# Fitting a helical minibinder to a 3-dehydroquinate synthase domain

This site poses a mixed chemical problem. Leucines, isoleucines and valines form a greasy, largely helical surface, interrupted by histidines, arginines and exposed backbone. A binder has to cover the nonpolar parts without stranding polar groups away from water.

The target is a 3-dehydroquinate synthase C-terminal domain-containing protein from an Omnitrophica bacterium: MTKCAEIKAEIVEKDELDNKGLRAILNFGHTIGHAVESAMDYVDISHGQAVALGMIAESILAERLNMLSSSALARILNLIISLSILPRSRDIPSCSKIISRLKYDKKATQGELRFVLPVKIGRVRIVDAPSQKIIRESLQEAIRLCTG

The starting binder has 94 residues: DEKAEALFELAIALALSFLSAQDYLKVKGDKKEAKKIVKKNLKSIFSKFSGNSVVKELAEEAYSAAEDVDFDDEDEIDEAFVKLMKFVQKKLNQ

Modelled complex:
Amino acid sequence: MTKCAEIKAEIVEKDELDNKGLRAILNFGHTIGHAVESAMDYVDISHGQAVALGMIAESILAERLNMLSSSALARILNLIISLSILPRSRDIPSCSKIISRLKYDKKATQGELRFVLPVKIGRVRIVDAPSQKIIRESLQEAIRLCTG
Amino acid sequence: DEKAEALFELAIALALSFLSAQDYLKVKGDKKEAKKIVKKNLKSIFSKFSGNSVVKELAEEAYSAAEDVDFDDEDEIDEAFVKLMKFVQKKLNQ
């Protein structure tokens, strides 16, 4: 996890000038996914489950920021749900604990917290973190889509 | 563009399928079953896009990667994913 997440983050930052959209996709879902993993007291959620939850939350965030259409969001959500990789809601740390881990990550990156968000099917964009309120609301909605 | 949309969805599905296999392997330790999980997910995904020659080429690349990738080795997973994403980007630029 930490080695893989570190390599993916480094690739996005270095390759932003070279091969932008392709390499950025490697990090889609990982900002929230890493926060989810960091918020766990026990290893109840796998890396893939955390990234899948993060992809859903970050897609909802993109729609709420008017970066992604509702129809594109529905397609992304249906795809991820169909893979049966989402965690059960009972295994997910509290939303507030996950949000506190995003703040910790912001301090560790010298105050920079960035998201890889879809802007349409086939394209992502790196953006600075929006308000905590809209992030929290997007994460809450993503958690409600998980069963259990 | 419908072609670009399909290829992006396939890229997301590929990433999640590889991660799902890695998760299964860490819990169960069964490499054959982890590979079966990837192939089952890929079959389901690709059946939704049948009739598209680009999707068929991507499916062949993804099945080959699923056979060859050591799901215990995160570097091999990342390299396989990068290879598949480069293929997707090449096709989007055509």
């Amino acid at each position: 996890m930490t080695k893989c997440a570190e390599i993916k983050a480094e690739i996005v930052e270095k390759d932003e000038l070279d091969n932008k959209g392709l390499r950025a996709i490697l990090n889609f879902g990982h900002t929230i996914g890493h926060a989810v993993e960091s918020a766990m007291d026990y290893v109840d959620i796998s890396h893939g489950q955390a990234v899948a939850l993060g992809m859903i939350a970050e897609s909802i965030l993109a729609e709420r920021l008017n970066m992604l259409s509702s129809s594109a969001l529905a397609r992304i959500l249906n795809l991820i749900i169909s893979l049966s990789i989402l965690p059960r809601s009972r295994d997910i740390p509290s939303c507030s604990k996950i949000i506190s881990r995003l703040k910790y990550d912001k301090k560790a990156t010298q105050g920079e917290l960035r998201f890889v968000l879809p802007v349409k099917i086939g394209r992502v964009r790196i953006v600075d973190a929006p308000s905590q309120k809209i992030i929290r609301e997007s994460l809450q909605e993503a958690i409600r889509l998980c069963t259990g | 563009d419908e072609k670009a949309e399909a290829l992006f969805e396939l890229a997301i599905a590929l990433a999640l399928s590889f991660l799902s296999a890695q998760d299964y392997l860490k819990v169960k330790g069964d490499k054959k079953e982890a590979k079966k999980i990837v192939k089952k997910n890929l079959k389901s995904i690709f059946s939704k896009f049948s009739g598209n020659s680009v999707v068929k080429e991507l499916a062949e690349e993804a099945y080959s990667a699923a056979e060859d990738v050591d799901f215990d080795d995160e570097d091999e997973i990342d390299e396989a994913f990068v290879k598949l994403m480069k293929f997707v980007q090449k096709k989007l630029n055509q």

All complexes here are computer models, and every binding outcome is a prediction drawn from them, not a measurement. Replacements always refer to the binder, and each mutant is built on the running best.

## The first helix and its neighbors

We begin with E9->D and D78->F. E9 forms a salt bridge with target R75 and lies against L79 and I121, while D78 grazes target C4 and I7. Under these replacements, predicted affinity moves downward. The model cannot place the binder reliably. A shorter acid may struggle to reach R75, but either change could be responsible.

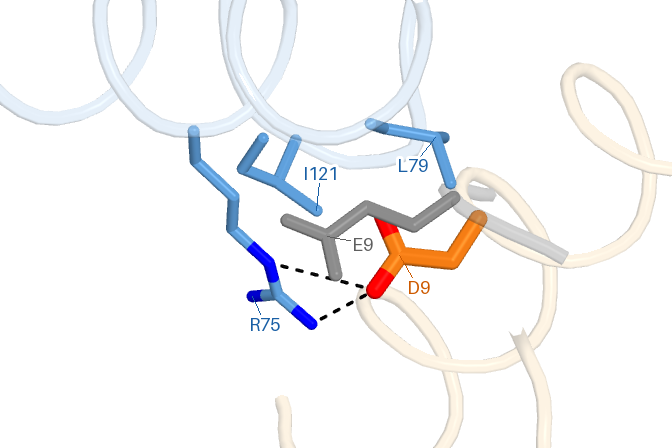
E9->D near target R75, L79 and I121, with the old side chain gray, the new one orange and target residues blue. The close-ups each come from a single predicted structure, whose polar contacts are dashed; the text counts only contacts that most of the models share.

Next come L19->K, D23->S, E74->D and M85->T. L19 touches target G48 and V51, D23 hydrogen-bonds to S46 and the G48 backbone, M85 rests on L22, and E74 has no lasting partner. With these changes, the binder is predicted to hold the target less firmly. Again no dependable pose emerges. Putting a charge against V51 is one plausible cost among several.

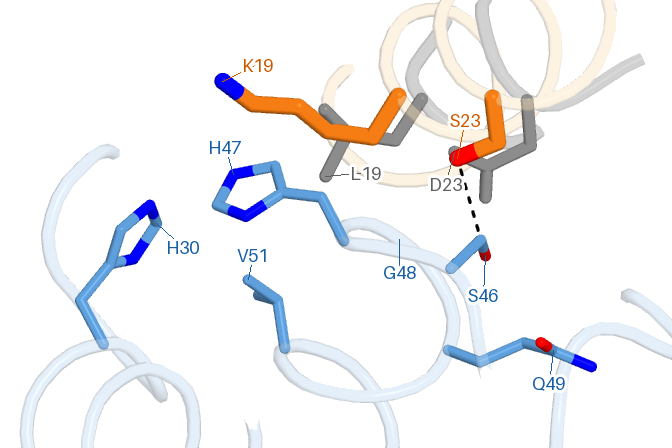
D23->S and L19->K near target S46, G48 and V51.

L19->F alone changes the leucine on target G48 and V51. This mutant is predicted to bind better, and it becomes the running best. F19 keeps V51 and reaches target H30 and H47. A broad ring probably suits this patch because it can lie against histidines as well as aliphatic carbon.

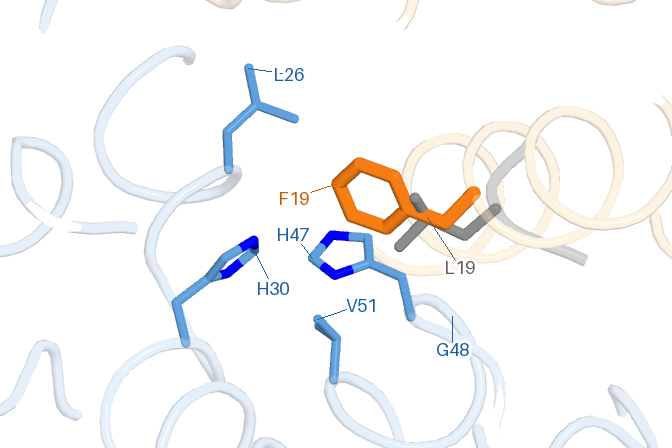
L19->F among target H30, H47, G48 and V51.

A13->T and A15->Q replace alanines that sit against target L83 and brush L26, respectively. Between the running best and this mutant, the better predicted binder is the mutant, so both replacements stay. The pose shifts: T13 skims target L79 and L83, and Q15 skims I25, L26, H30 and M55. Binder F8 gains target F28 and I76, while F19 loses H30. The benefit may come from reseating the helix, and neither replacement can claim it alone.

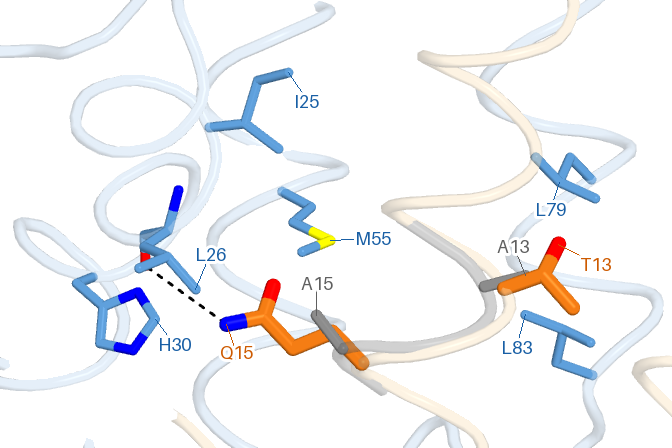
A15->Q and A13->T near target L26, H30, L79 and L83.

## The rim and the nonpolar center

E74->N removes a charge from a residue with no consistent target contact. Predicted affinity hardly moves, and the running best stands. N74 finds no partner either, which likely explains the indifference.

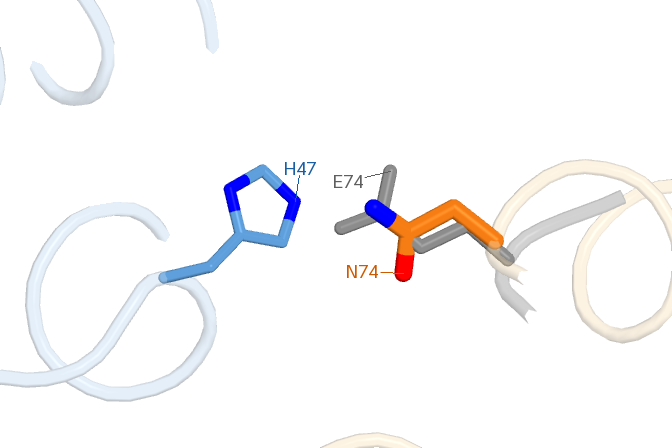
E74->N near target H47.

L16->F comes with Q89->Y. L16 nestles among target A52, M55, I80, L83 and I85, whereas Q89 currently has no stable contact. With this pair, the modeled binder holds the target far less firmly. F16 loses I80 and meets G48 and V51, Y89 touches target L22, and the pose shifts, parting binder N41 from target L83. The ring may be too bulky for a hollow that fits leucine, though the tyrosine could contribute.

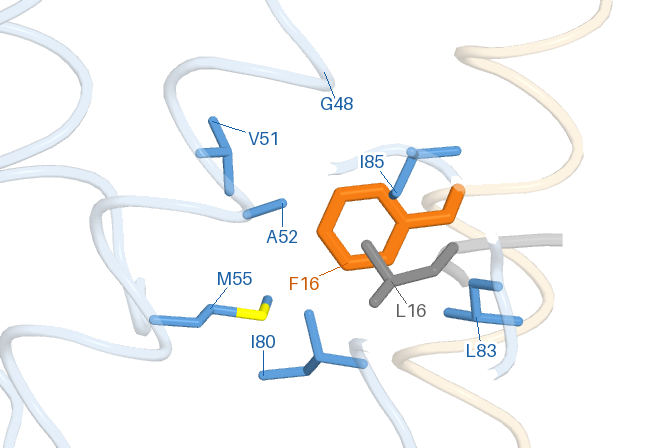
L16->F among target G48, V51, A52, M55, I80, L83 and I85.

A21->V enlarges a first-helix residue that makes no regular target contact. The mutant is predicted to bind worse. V21 also stays clear, and although binder E79 and V82 pick up target R23, these contacts do not explain the loss. Valine's weaker helix preference is one possibility.

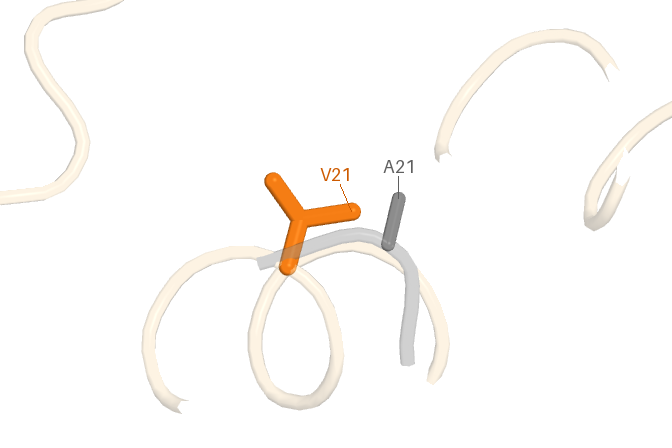
A21->V, with no target residue close enough to draw.

I45->L and L84->A alter two residues that currently lack steady target contacts. Of the two designs, the prediction prefers the mutant, which becomes the running best. L45 just reaches target L79, and A84 has no target partner. Elsewhere, binder E74 settles against target H47 and D78 against L26, suggesting that internal repacking changes how the fourth helix is presented.

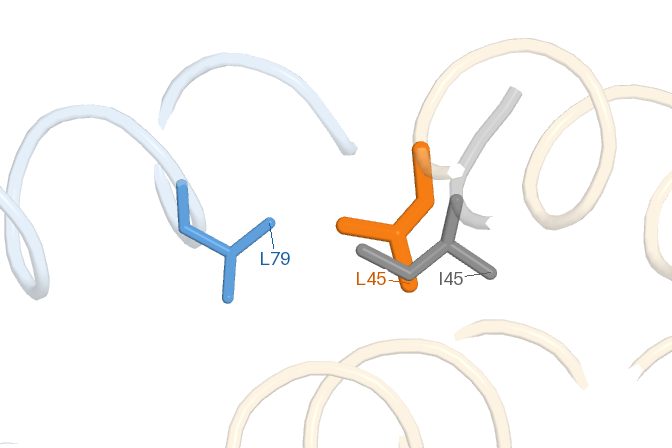
I45->L beside target L79.

## The two ends of the first helix and its flank

E9->Q and F19->N change the glutamate paired with target R75 and the ring lying on H47, G48 and V51. Under these replacements, computed affinity drops steeply. Q9 keeps its contact with L79 but loses the salt bridge, and N19 retains only G48. Losing both a charge pair and nonpolar cover probably explains the drop, in unknown shares.

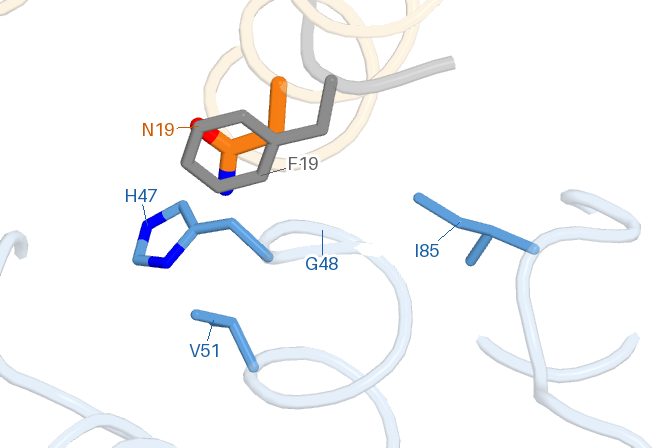
F19->N near target H47, G48 and V51.

S44->T adds a methyl group at a second-helix position with no persistent target contact. The binder is predicted to hold on about as firmly, and the change is not kept. T44 likewise stays off the target, so the methyl presumably has little to act on.

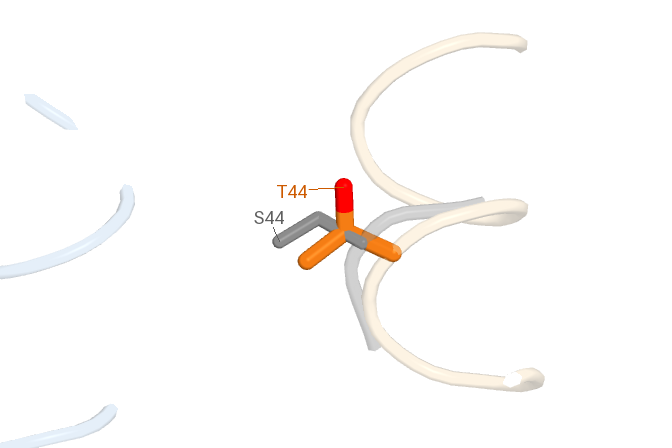
S44->T, with no target residue within drawing range.

F8->M and Q15->H follow. F8 lies against target F28, I76, I121 and G122, and Q15 now hydrogen-bonds to the backbone of L26. Predicted binding is about the same, so the running best remains. M8 keeps those partners except I76, H15 trades the hydrogen bond for packing on L26, and binder F81 and V82 gain target I25 and L26. Small losses and gains may cancel.

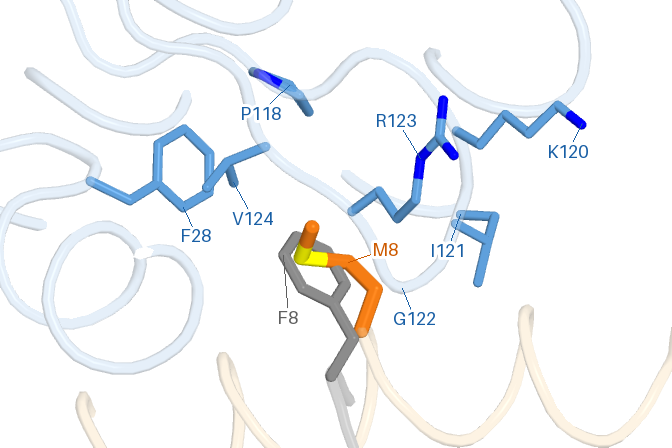
F8->M near target F28, I121 and G122.

Another mutant combines F8->W, D68->E, V82->E and K86->D. F8 occupies the same pocket, V82 touches target R23, K86 touches L22, and loop residue D68 has no partner. Here the better predicted binder is the running best. W8 adds target I25, P118 and V124, but the pose shifts, E82 only grazes target I7, and D86 loses L22. Binder E74 and D78 also lose their contacts. The new acids may unseat the fourth helix, or the tryptophan may push the binder aside.

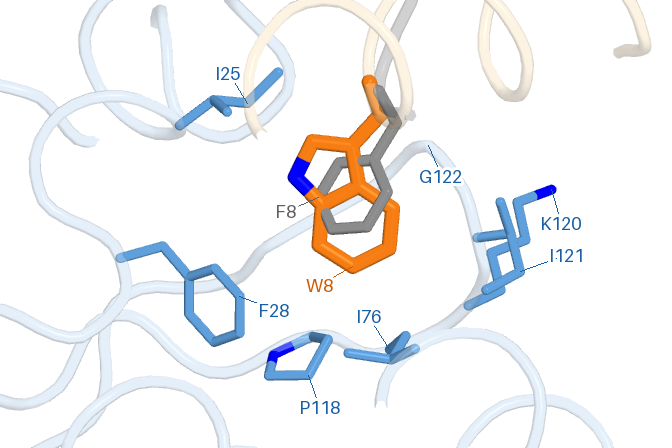
F8->W among target I25, F28, I76, P118, I121 and G122.

I12->V and F19->M change residues resting on target L79 and on H47, G48 and V51, respectively. Modeled affinity moves downward. M19 keeps the same neighbors and V12 adds target F28 and M55, but in the shifted pose binder F8 loses I121, E74 loses H47 and D78 loses L26. Slimmer side chains may let the helix settle at the expense of surrounding contacts.

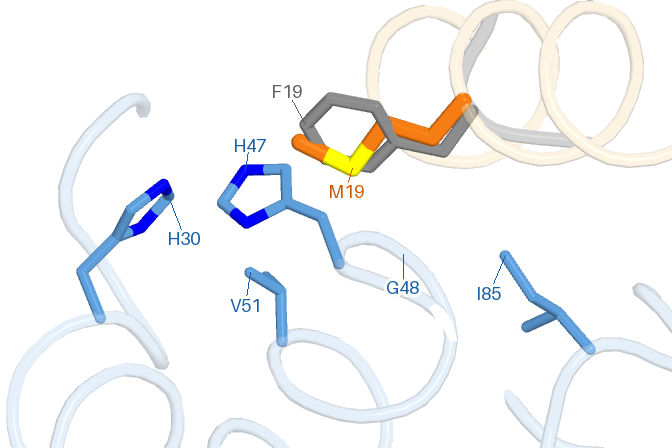
F19->M near target H47, G48 and V51.

## The fourth helix and the histidine patch

Y63->F accompanies V82->L. Y63 lies off the interface, and V82 touches target R23. With both, the binder is predicted to grip more firmly, and the mutant becomes the running best. F63 remains off the target, while L82 spans target L22, R23 and L26. Leucine's longer reach into this nonpolar patch is the likelier cause, although an internal effect of F63 cannot be excluded.

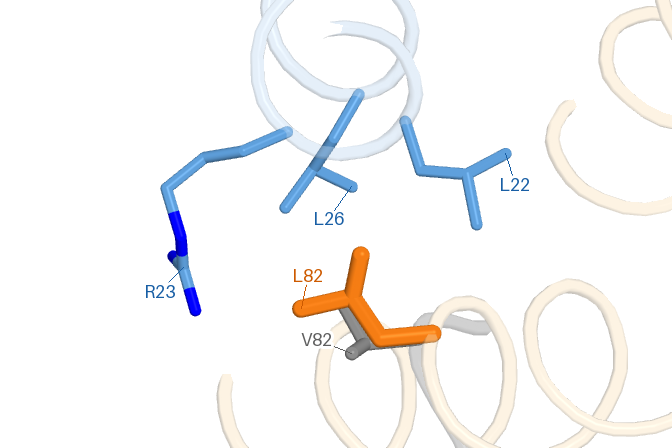
V82->L against target L22, R23 and L26.

F19->L restores the original residue where the ring covers target H47, G48 and V51. This mutant is predicted to bind worse. Leucine touches the same residues, and binder K86 even gains a hydrogen bond to target N19. The ring's advantage therefore seems to lie in how fully it covers its neighbors.

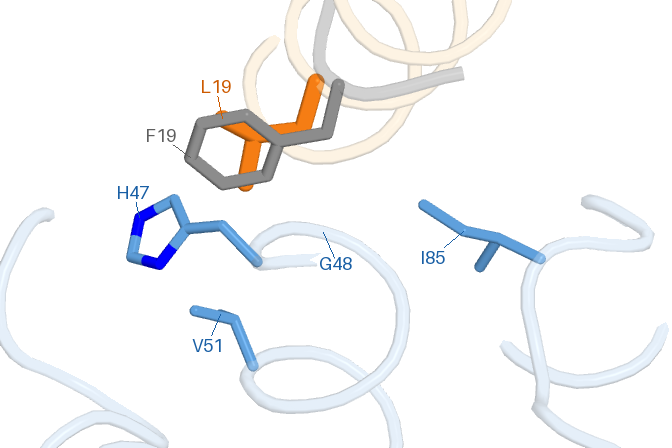
F19->L near target H47, G48 and V51.

S44->T returns alongside N52->S, A66->V and Q89->E. Only Q89 has a steady contact, lying against target L17 and hydrogen-bonding to its backbone. Of the two designs, the mutant is the better predicted binder, and its replacements are kept. T44 brushes target S82, E89 gives up L17 and grazes L22, and S52 and V66 stay off the target. These contacts offer no clear explanation, and S44->T alone made little difference earlier.

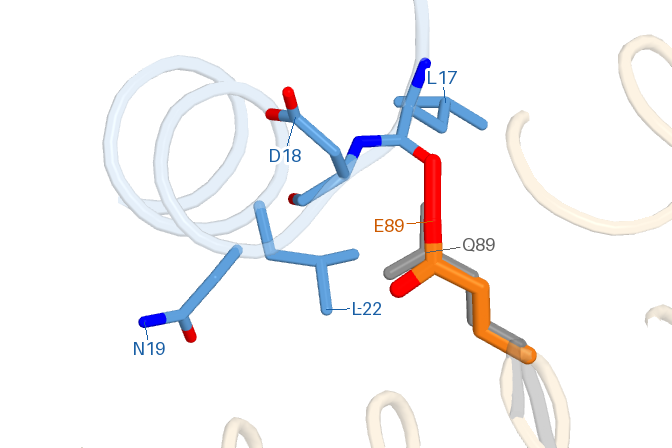
Q89->E near target L17, D18, N19 and L22.

## The assembled interface

That mutant is the best design overall, with a confidently modeled interface and far better predicted binding than the start.

Its sequence is: DEKAEALFELAITLQLSFFSAQDYLKVKGDKKEAKKIVKKNLKTLFSKFSGSSVVKELAEEAFSAVEDVDFDDEDEIDEAFLKAMKFVEKKLNQ

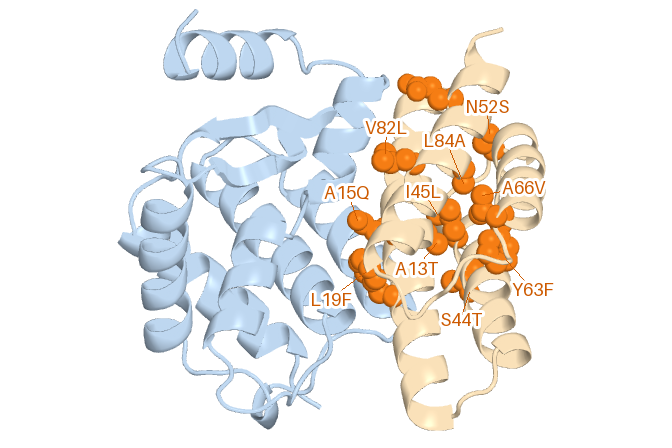
The final complex, with the target pale blue, the binder pale orange and side chains that differ from the start as orange spheres.

## What this target wants

The predictions favor a first helix with a nonpolar face and polar ends. Binder F8 fills the pocket by target F28, I76 and I121, I12 covers F28 and L79, and L16 fits among A52, M55, I80 and L83. The clearest preference is at position 19, where phenylalanine beside target H47 and G48 outperforms leucine in both directions of exchange.

Around this face, the favored design pairs binder E5 and E9 with target R75, and uses D23 and Q15 to hydrogen-bond to target S46 and the L26 backbone. Binder N41 and F49 border target L83 and L79. On the fourth helix, nonpolar F81, L82 and M85 cover the patch around target L22 and L26. Methionine at 8 with histidine at 15 appears tolerable.

The predictions discourage valine at binder position 21. Less certainly, since these changes come in combinations, they discourage shortening or neutralizing E9, a ring at 16, polar residues at 19, and acids at 82 and 86. Above all, they favor side chains that fit without unseating their neighbors, since extra contacts at one position can accompany losses across the rest.